The target is a transcriptional regulator from Brevibacillus laterosporus.

Target sequence: MFVCCSYIIRTNVPELEVHMRKLSPRKLQVFKEIKTYTDEMRYSPTVRELCNLTGIKSTSTMHRHLDDLRKMGVLTWDEGRPRTLTISEGWEKYVV

Starting nanobody, numbered sequentially along the chain: EVQLVESGGGLVQAGGSLRLSCVASGIDVRLHAIAWYRQPPGNERDWVATILERNTNYADSVKGRFTVSRDNAKNTLYLQMNSLEPEDTATYYCWDFDSDIWGQGTLVTVSS

Nothing here is measured in a lab: the structures are computed, and each outcome is a prediction model's verdict on the interface.

## Positions 52, 57 and 98

Q: What happens when the nanobody gets isoleucine in place of Leu52, serine in place of Asn57 and asparagine in place of Asp98?

A: The mutant comes out behind in the prediction. In the parent sequence, Leu52 rests against target Gly73, Gly90 and Tyr94, Asn57 hydrogen-bonds to target Thr76 and the Arg70 backbone, and Asp98 hydrogen-bonds to target Tyr94. The mutant has no reliable modelled placement, and no single change can be blamed.

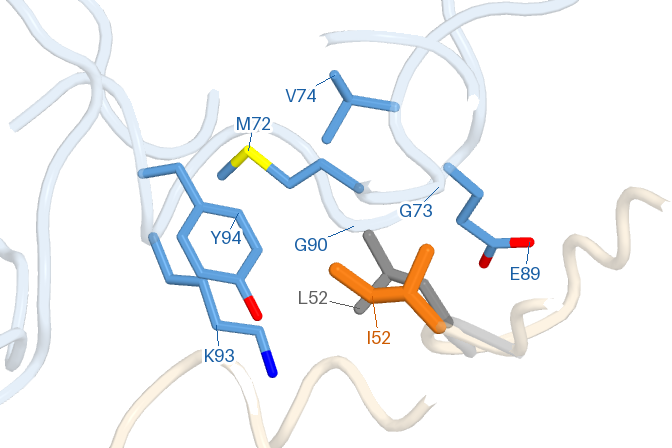
Isoleucine (orange) in place of Leu52 (gray), overlaid on the parent's pose, with target residues including Gly73, Gly90 and Tyr94 in blue. Only one of the repeated predictions is pictured each time, with dashes for its possible hydrogen bonds; the text goes by what most predictions agree on, which may be fewer bonds.

## Position 98

Q: What does methionine in place of Asp98 do?

A: It is predicted to bind more weakly. Asp98, in the CDR3 loop, touches target Met20 and Tyr94. Methionine cannot reproduce its hydrogen bond to the tyrosine, which may matter in this particular sequence, though the mutant's position is too uncertain to tell.

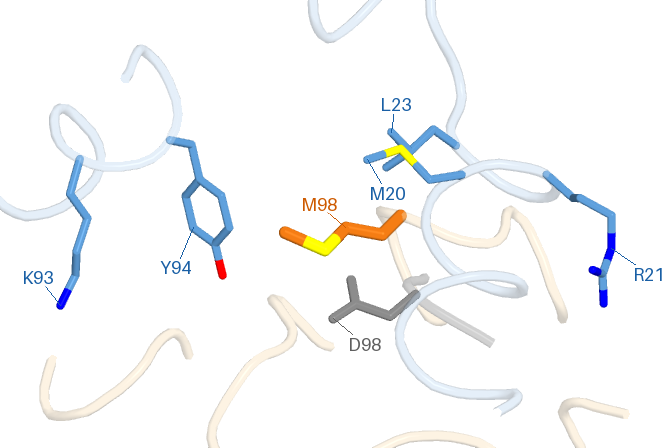
Methionine in place of Asp98, near target Met20, Arg21, Lys93 and Tyr94.

## Position 28

Q: How does glutamate in place of Asp28 fare?

A: It falls behind the parent sequence in the prediction, with no dependable binding arrangement. The change keeps the charge and adds one carbon to a CDR1 residue that has no consistent contact with the target. The contacts do not explain this result.

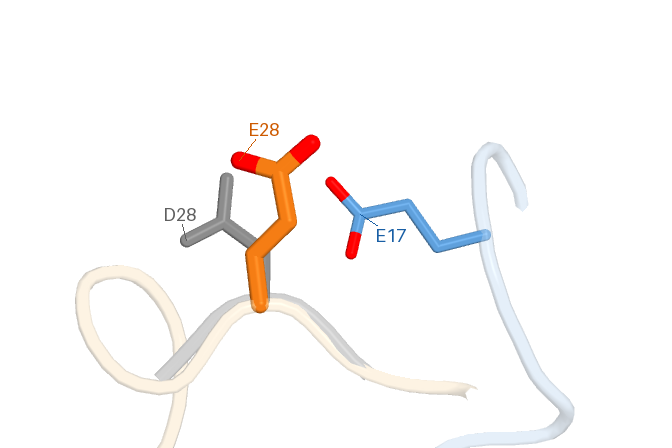
Glutamate in place of Asp28, overlaid on the parent's pose, with target Glu17.

## Position 53

Q: What about tyrosine in place of Glu53?

A: This mutant is predicted to bind more tightly. Glu53, in CDR2, lies against target Glu89 and Gly90, putting two negative charges close together. Tyrosine keeps both contacts with a neutral side chain, so relief from repulsion is the likely benefit. The mutant becomes the parent sequence.

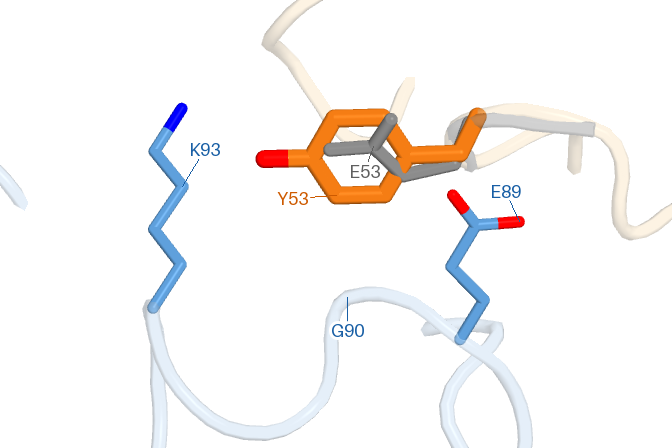
Tyrosine in place of Glu53, beside target Glu89, Gly90 and Lys93.

## Position 57

Q: What is the effect of lysine in place of Asn57?

A: Predicted binding is much weaker. In the current parent sequence, Asn57 leans on target Arg70 and hydrogen-bonds to the backbones of Arg70 and Leu75. Its short amide can both donate and accept hydrogen bonds. Lysine is longer, only donates and brings positive charge toward an arginine, which may be why no credible complex emerges.

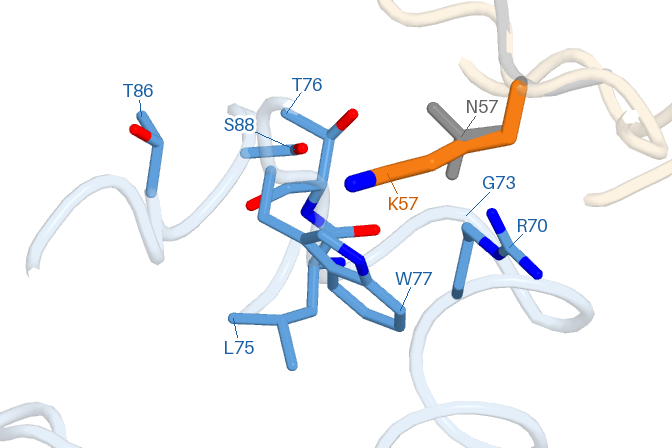
Lysine in place of Asn57, overlaid on the parent's pose, near target Arg70, Leu75 and Thr76.

## Position 58

Q: Does arginine in place of Tyr58 make a difference?

A: The two come out about level in the prediction. Either side chain only grazes target Arg70, suggesting that this position contributes little. The binder's Leu52 loses its contact with target Gly73 at no evident cost, and the parent sequence keeps Tyr58.

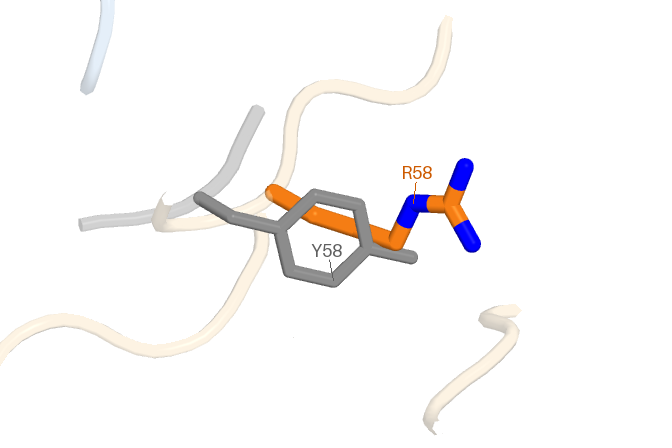
Arginine in place of Tyr58, with no target residue near enough to show.

## Position 97

Q: How does the nanobody respond to arginine in place of Phe97?

A: It comes out far behind in the prediction. The ring of Phe97, in CDR3, nestles against target Arg21, Met72 and Tyr94. Arginine probably fills that space poorly, and its charge could repel Arg21. The model cannot place this mutant with confidence.

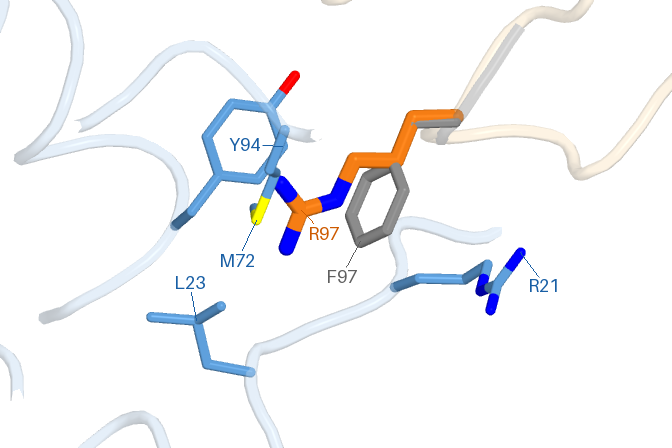
Arginine in place of Phe97, overlaid on the parent's pose, among target Arg21, Leu23, Met72 and Tyr94.

## Positions 53, 55 and 57

Q: What follows from glutamate in place of Tyr53, serine in place of Asn55 and serine in place of Asn57?

A: The mutant is predicted to bind much more weakly, and its placement is unresolved. Glutamate restores the negative charge that sat beside target Glu89. The serines may be too short to reach the target backbone, which Asn55 hydrogen-bonds at Glu89 and Asn57 at Arg70 and Leu75. Any of the three could contribute.

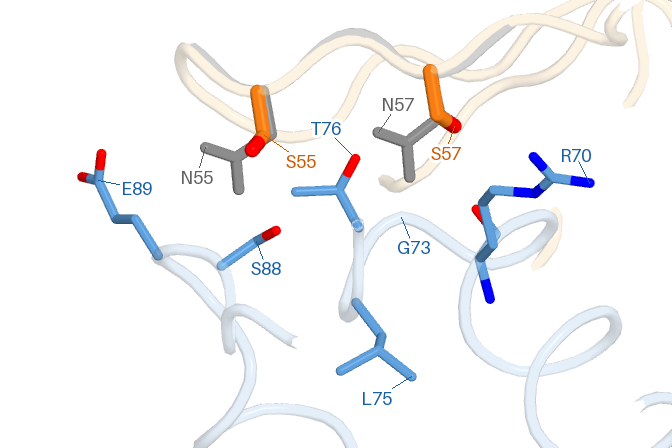
Serines in place of Asn55 and Asn57, overlaid on the parent's pose, near target Arg70, Leu75, Ser88 and Glu89.

## Position 33

Q: Where does leucine in place of Ala33 leave the design?

A: It ends up far behind in the prediction, without a trustworthy pose. Ala33, in CDR1, sits against target Tyr94 and hydrogen-bonds to it through its own backbone. Such a close approach probably leaves too little room for a bulky, branched side chain.

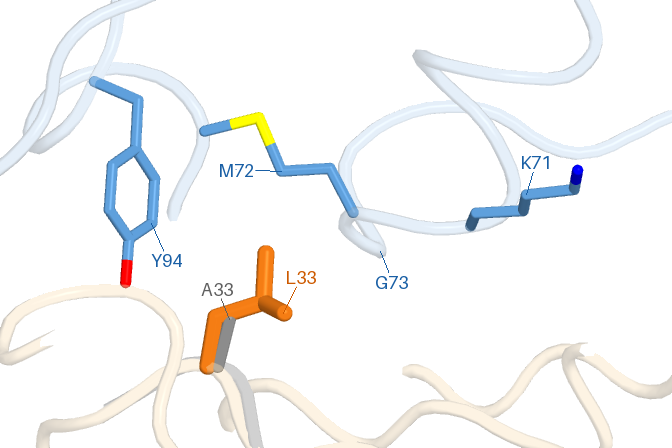
Leucine in place of Ala33, overlaid on the parent's pose, near target Met72 and Tyr94.

## Position 97 again

Q: What happens with tryptophan in place of Phe97?

A: The mutant comes out ahead in the prediction. Tryptophan keeps phenylalanine's contacts with target Arg21, Met72 and Tyr94, reaches Leu23 as well, and gains a hydrogen bond from its backbone to Arg21. The larger aromatic surface appears to fill the site better, even though the binder's Ala33 no longer presses against Tyr94. Trp97 joins Tyr53 in the parent sequence.

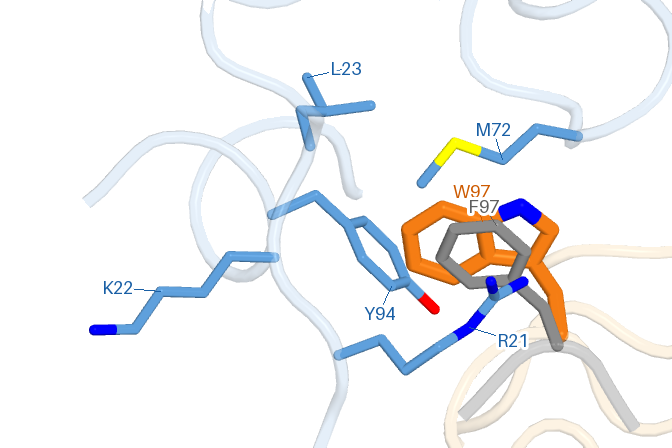
Tryptophan in place of Phe97, among target Arg21, Leu23, Met72 and Tyr94.

## Position 98 again

Q: With Tyr53 and Trp97 present, what does methionine in place of Asp98 do?

A: Binding is predicted to be much weaker. Asp98 now forms a salt bridge with target Lys93 and a backbone-to-backbone hydrogen bond with Arg21, alongside its contacts with Met20 and Tyr94. Methionine gives up the charge and the side-chain hydrogen bond, perhaps with nothing in this sequence to compensate. No convincing complex is found.

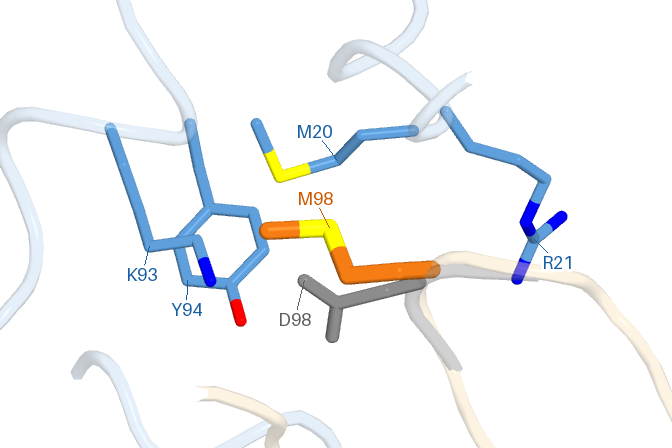
Methionine in place of Asp98, overlaid on the parent's pose, near target Met20, Arg21, Lys93 and Tyr94.

## Position 55

Q: How does leucine in place of Asn55 compare?

A: The prediction puts it far behind. Asn55 touches target Ser88 and hydrogen-bonds to the backbone of Glu89, both in a loop. Leucine is similar in size but has no polar group, so the missing bond is a plausible reason that the mutant finds no settled position.

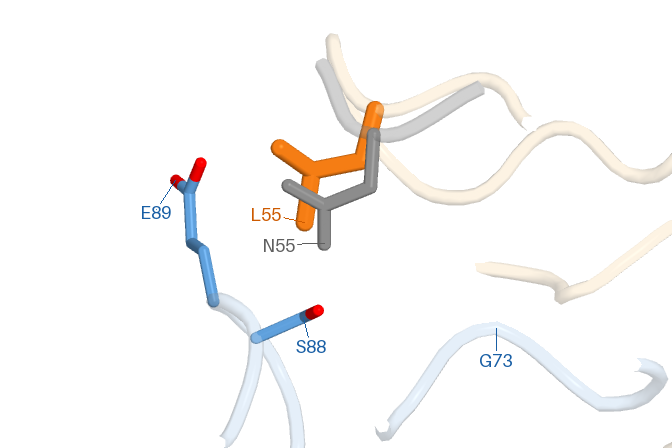
Leucine in place of Asn55, overlaid on the parent's pose, beside target Ser88 and Glu89.

## Positions 53, 54 and 97

Q: What comes of glycine in place of Tyr53, lysine in place of Arg54 and phenylalanine in place of Trp97?

A: Together they are predicted to weaken binding greatly. Glycine loses tyrosine's contacts with target Glu89 and Gly90, while lysine, like Arg54, only brushes Glu89. Phenylalanine gives up target Leu23 and the hydrogen bond to Arg21, although the binder's Ala33 regains its packing against Tyr94. The earlier comparison at 97 suggests that the smaller ring accounts for part of the drop.

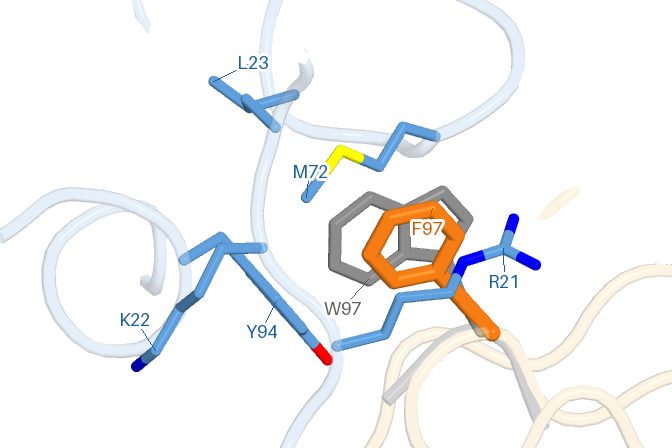
Phenylalanine in place of Trp97, among target Arg21, Leu23, Met72 and Tyr94.

## Position 52

Q: What does isoleucine in place of Leu52 do by itself?

A: This mutant is predicted to bind far more weakly and cannot be placed reliably. Leu52 fits against target Gly73 and Tyr94. Isoleucine has the same atoms but branches closer to the backbone, so this spot seems to depend on shape as well as hydrophobicity.

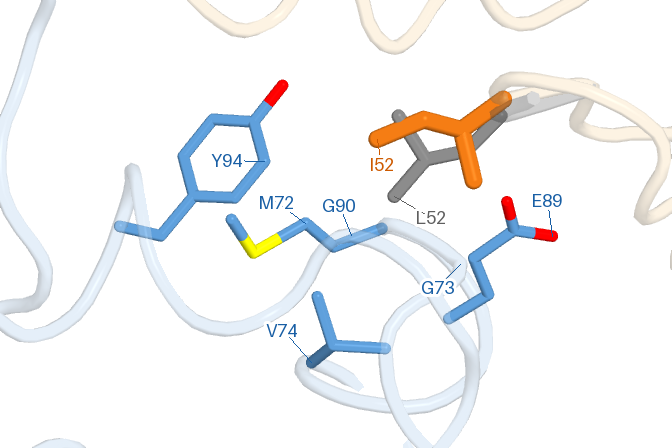
Isoleucine in place of Leu52, overlaid on the parent's pose, near target Gly73, Gly90 and Tyr94.

## Position 57 again

Q: How does tyrosine in place of Asn57 turn out?

A: It trails by a wide margin in the prediction. The ring lies against target Gly73 and Thr76, and the tyrosine hydrogen-bonds to Ser88, but asparagine's bonds to the backbones of Arg70 and Leu75 are gone. The new contacts apparently do not make up for them.

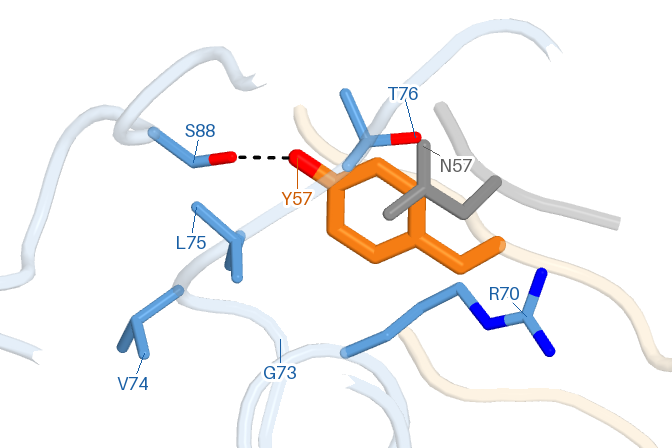
Tyrosine in place of Asn57, near target Arg70, Gly73, Leu75, Thr76 and Ser88.

## Position 33 again

Q: What is the result of serine in place of Ala33?

A: Tighter binding is predicted. Serine keeps the backbone hydrogen bond to target Tyr94, and also touches target Met72 and hydrogen-bonds to its backbone. A hydroxyl seems small enough to fit where leucine does not, and it finds a polar partner there. Ser33 is carried into the parent sequence.

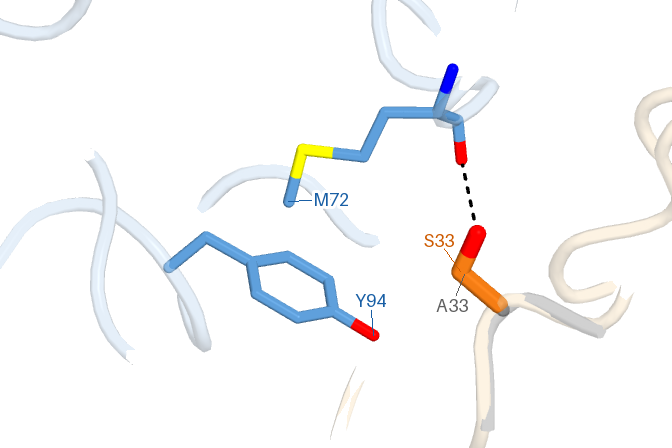
Serine in place of Ala33, beside target Met72 and Tyr94.

## Positions 31, 53 and 98

Q: What happens with isoleucine in place of Leu31, lysine in place of Tyr53 and methionine in place of Asp98?

A: The mutant comes out ahead in the prediction, and all three changes are kept. Ile31 loses leucine's backbone hydrogen bond to target Lys93 and only skims Lys93 and Tyr94. Lys53 retains the contacts with target Glu89 and Gly90, where a positive charge should suit the glutamate. Met98 gives up the salt bridge to Lys93 and the hydrogen bond to Tyr94, but lies against both residues and Met20, and keeps the backbone bond to Arg21.

Elsewhere, the binder's His32, Ser33 and Leu52 gain packing against target Lys93, Tyr94 and Gly90 respectively, while its Trp47 loses touch with Arg70. No single change can take the credit. Methionine at 98 falls behind twice on its own, so its effect seems to depend on the surrounding sequence.

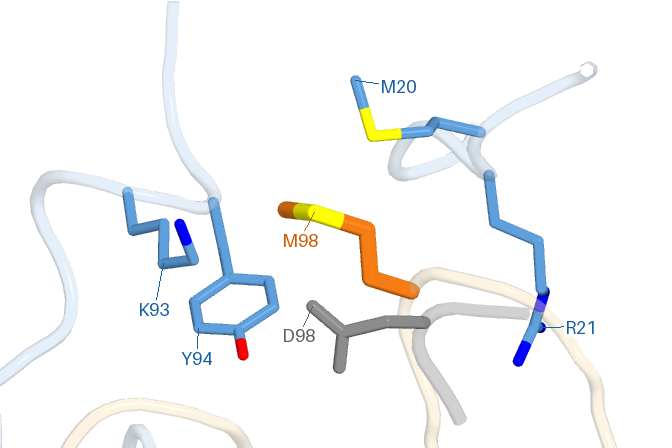
Methionine in place of Asp98, among target Met20, Arg21, Lys93 and Tyr94.

## The resulting nanobody

That last mutant is the best overall. It differs from the start by Ile31, Ser33, Lys53, Trp97 and Met98, comes out far ahead of it in the prediction, and has a confidently modelled interface.

Final sequence: EVQLVESGGGLVQAGGSLRLSCVASGIDVRIHSIAWYRQPPGNERDWVATILKRNTNYADSVKGRFTVSRDNAKNTLYLQMNSLEPEDTATYYCWDWMSDIWGQGTLVTVSS

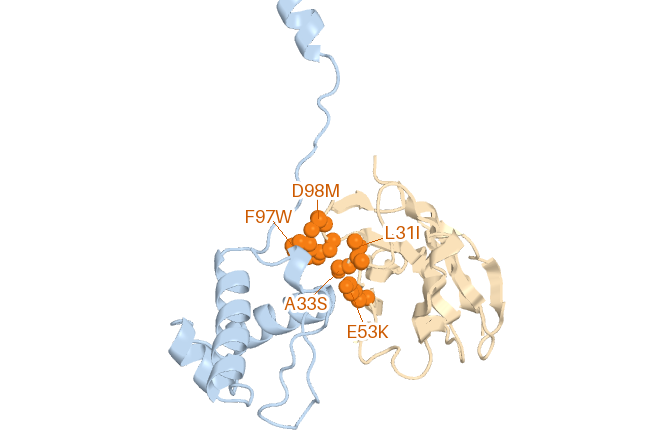
The whole final complex, with the target in pale blue, the nanobody in pale orange and the changed side chains as orange spheres.

## What this target wants

The predictions favor a large aromatic residue at binder position 97, against target Arg21, Leu23, Met72 and Tyr94. Tryptophan does best, and arginine is one to avoid. Position 33 suits a small side chain, preferably serine for its bond to the Met72 backbone, and leucine appears too bulky.

In CDR2, they favor leucine over isoleucine at 52, against target Gly73 and Tyr94, and asparagine at both 55 and 57, close to the target's backbone. Near target Glu89, avoid negative charge at 53: tyrosine helps on its own, and lysine is part of the best design, where the binder's Arg54 also forms a salt bridge with that glutamate.

At 98, facing target Met20, Lys93 and Tyr94, aspartate is favored in the single comparisons, and methionine comes out ahead only with Ile31, Ser33 and Lys53 also present. A lack of contacts is no guarantee that a position is free to change: the predictions tolerate arginine at 58, yet prefer aspartate to glutamate at 28.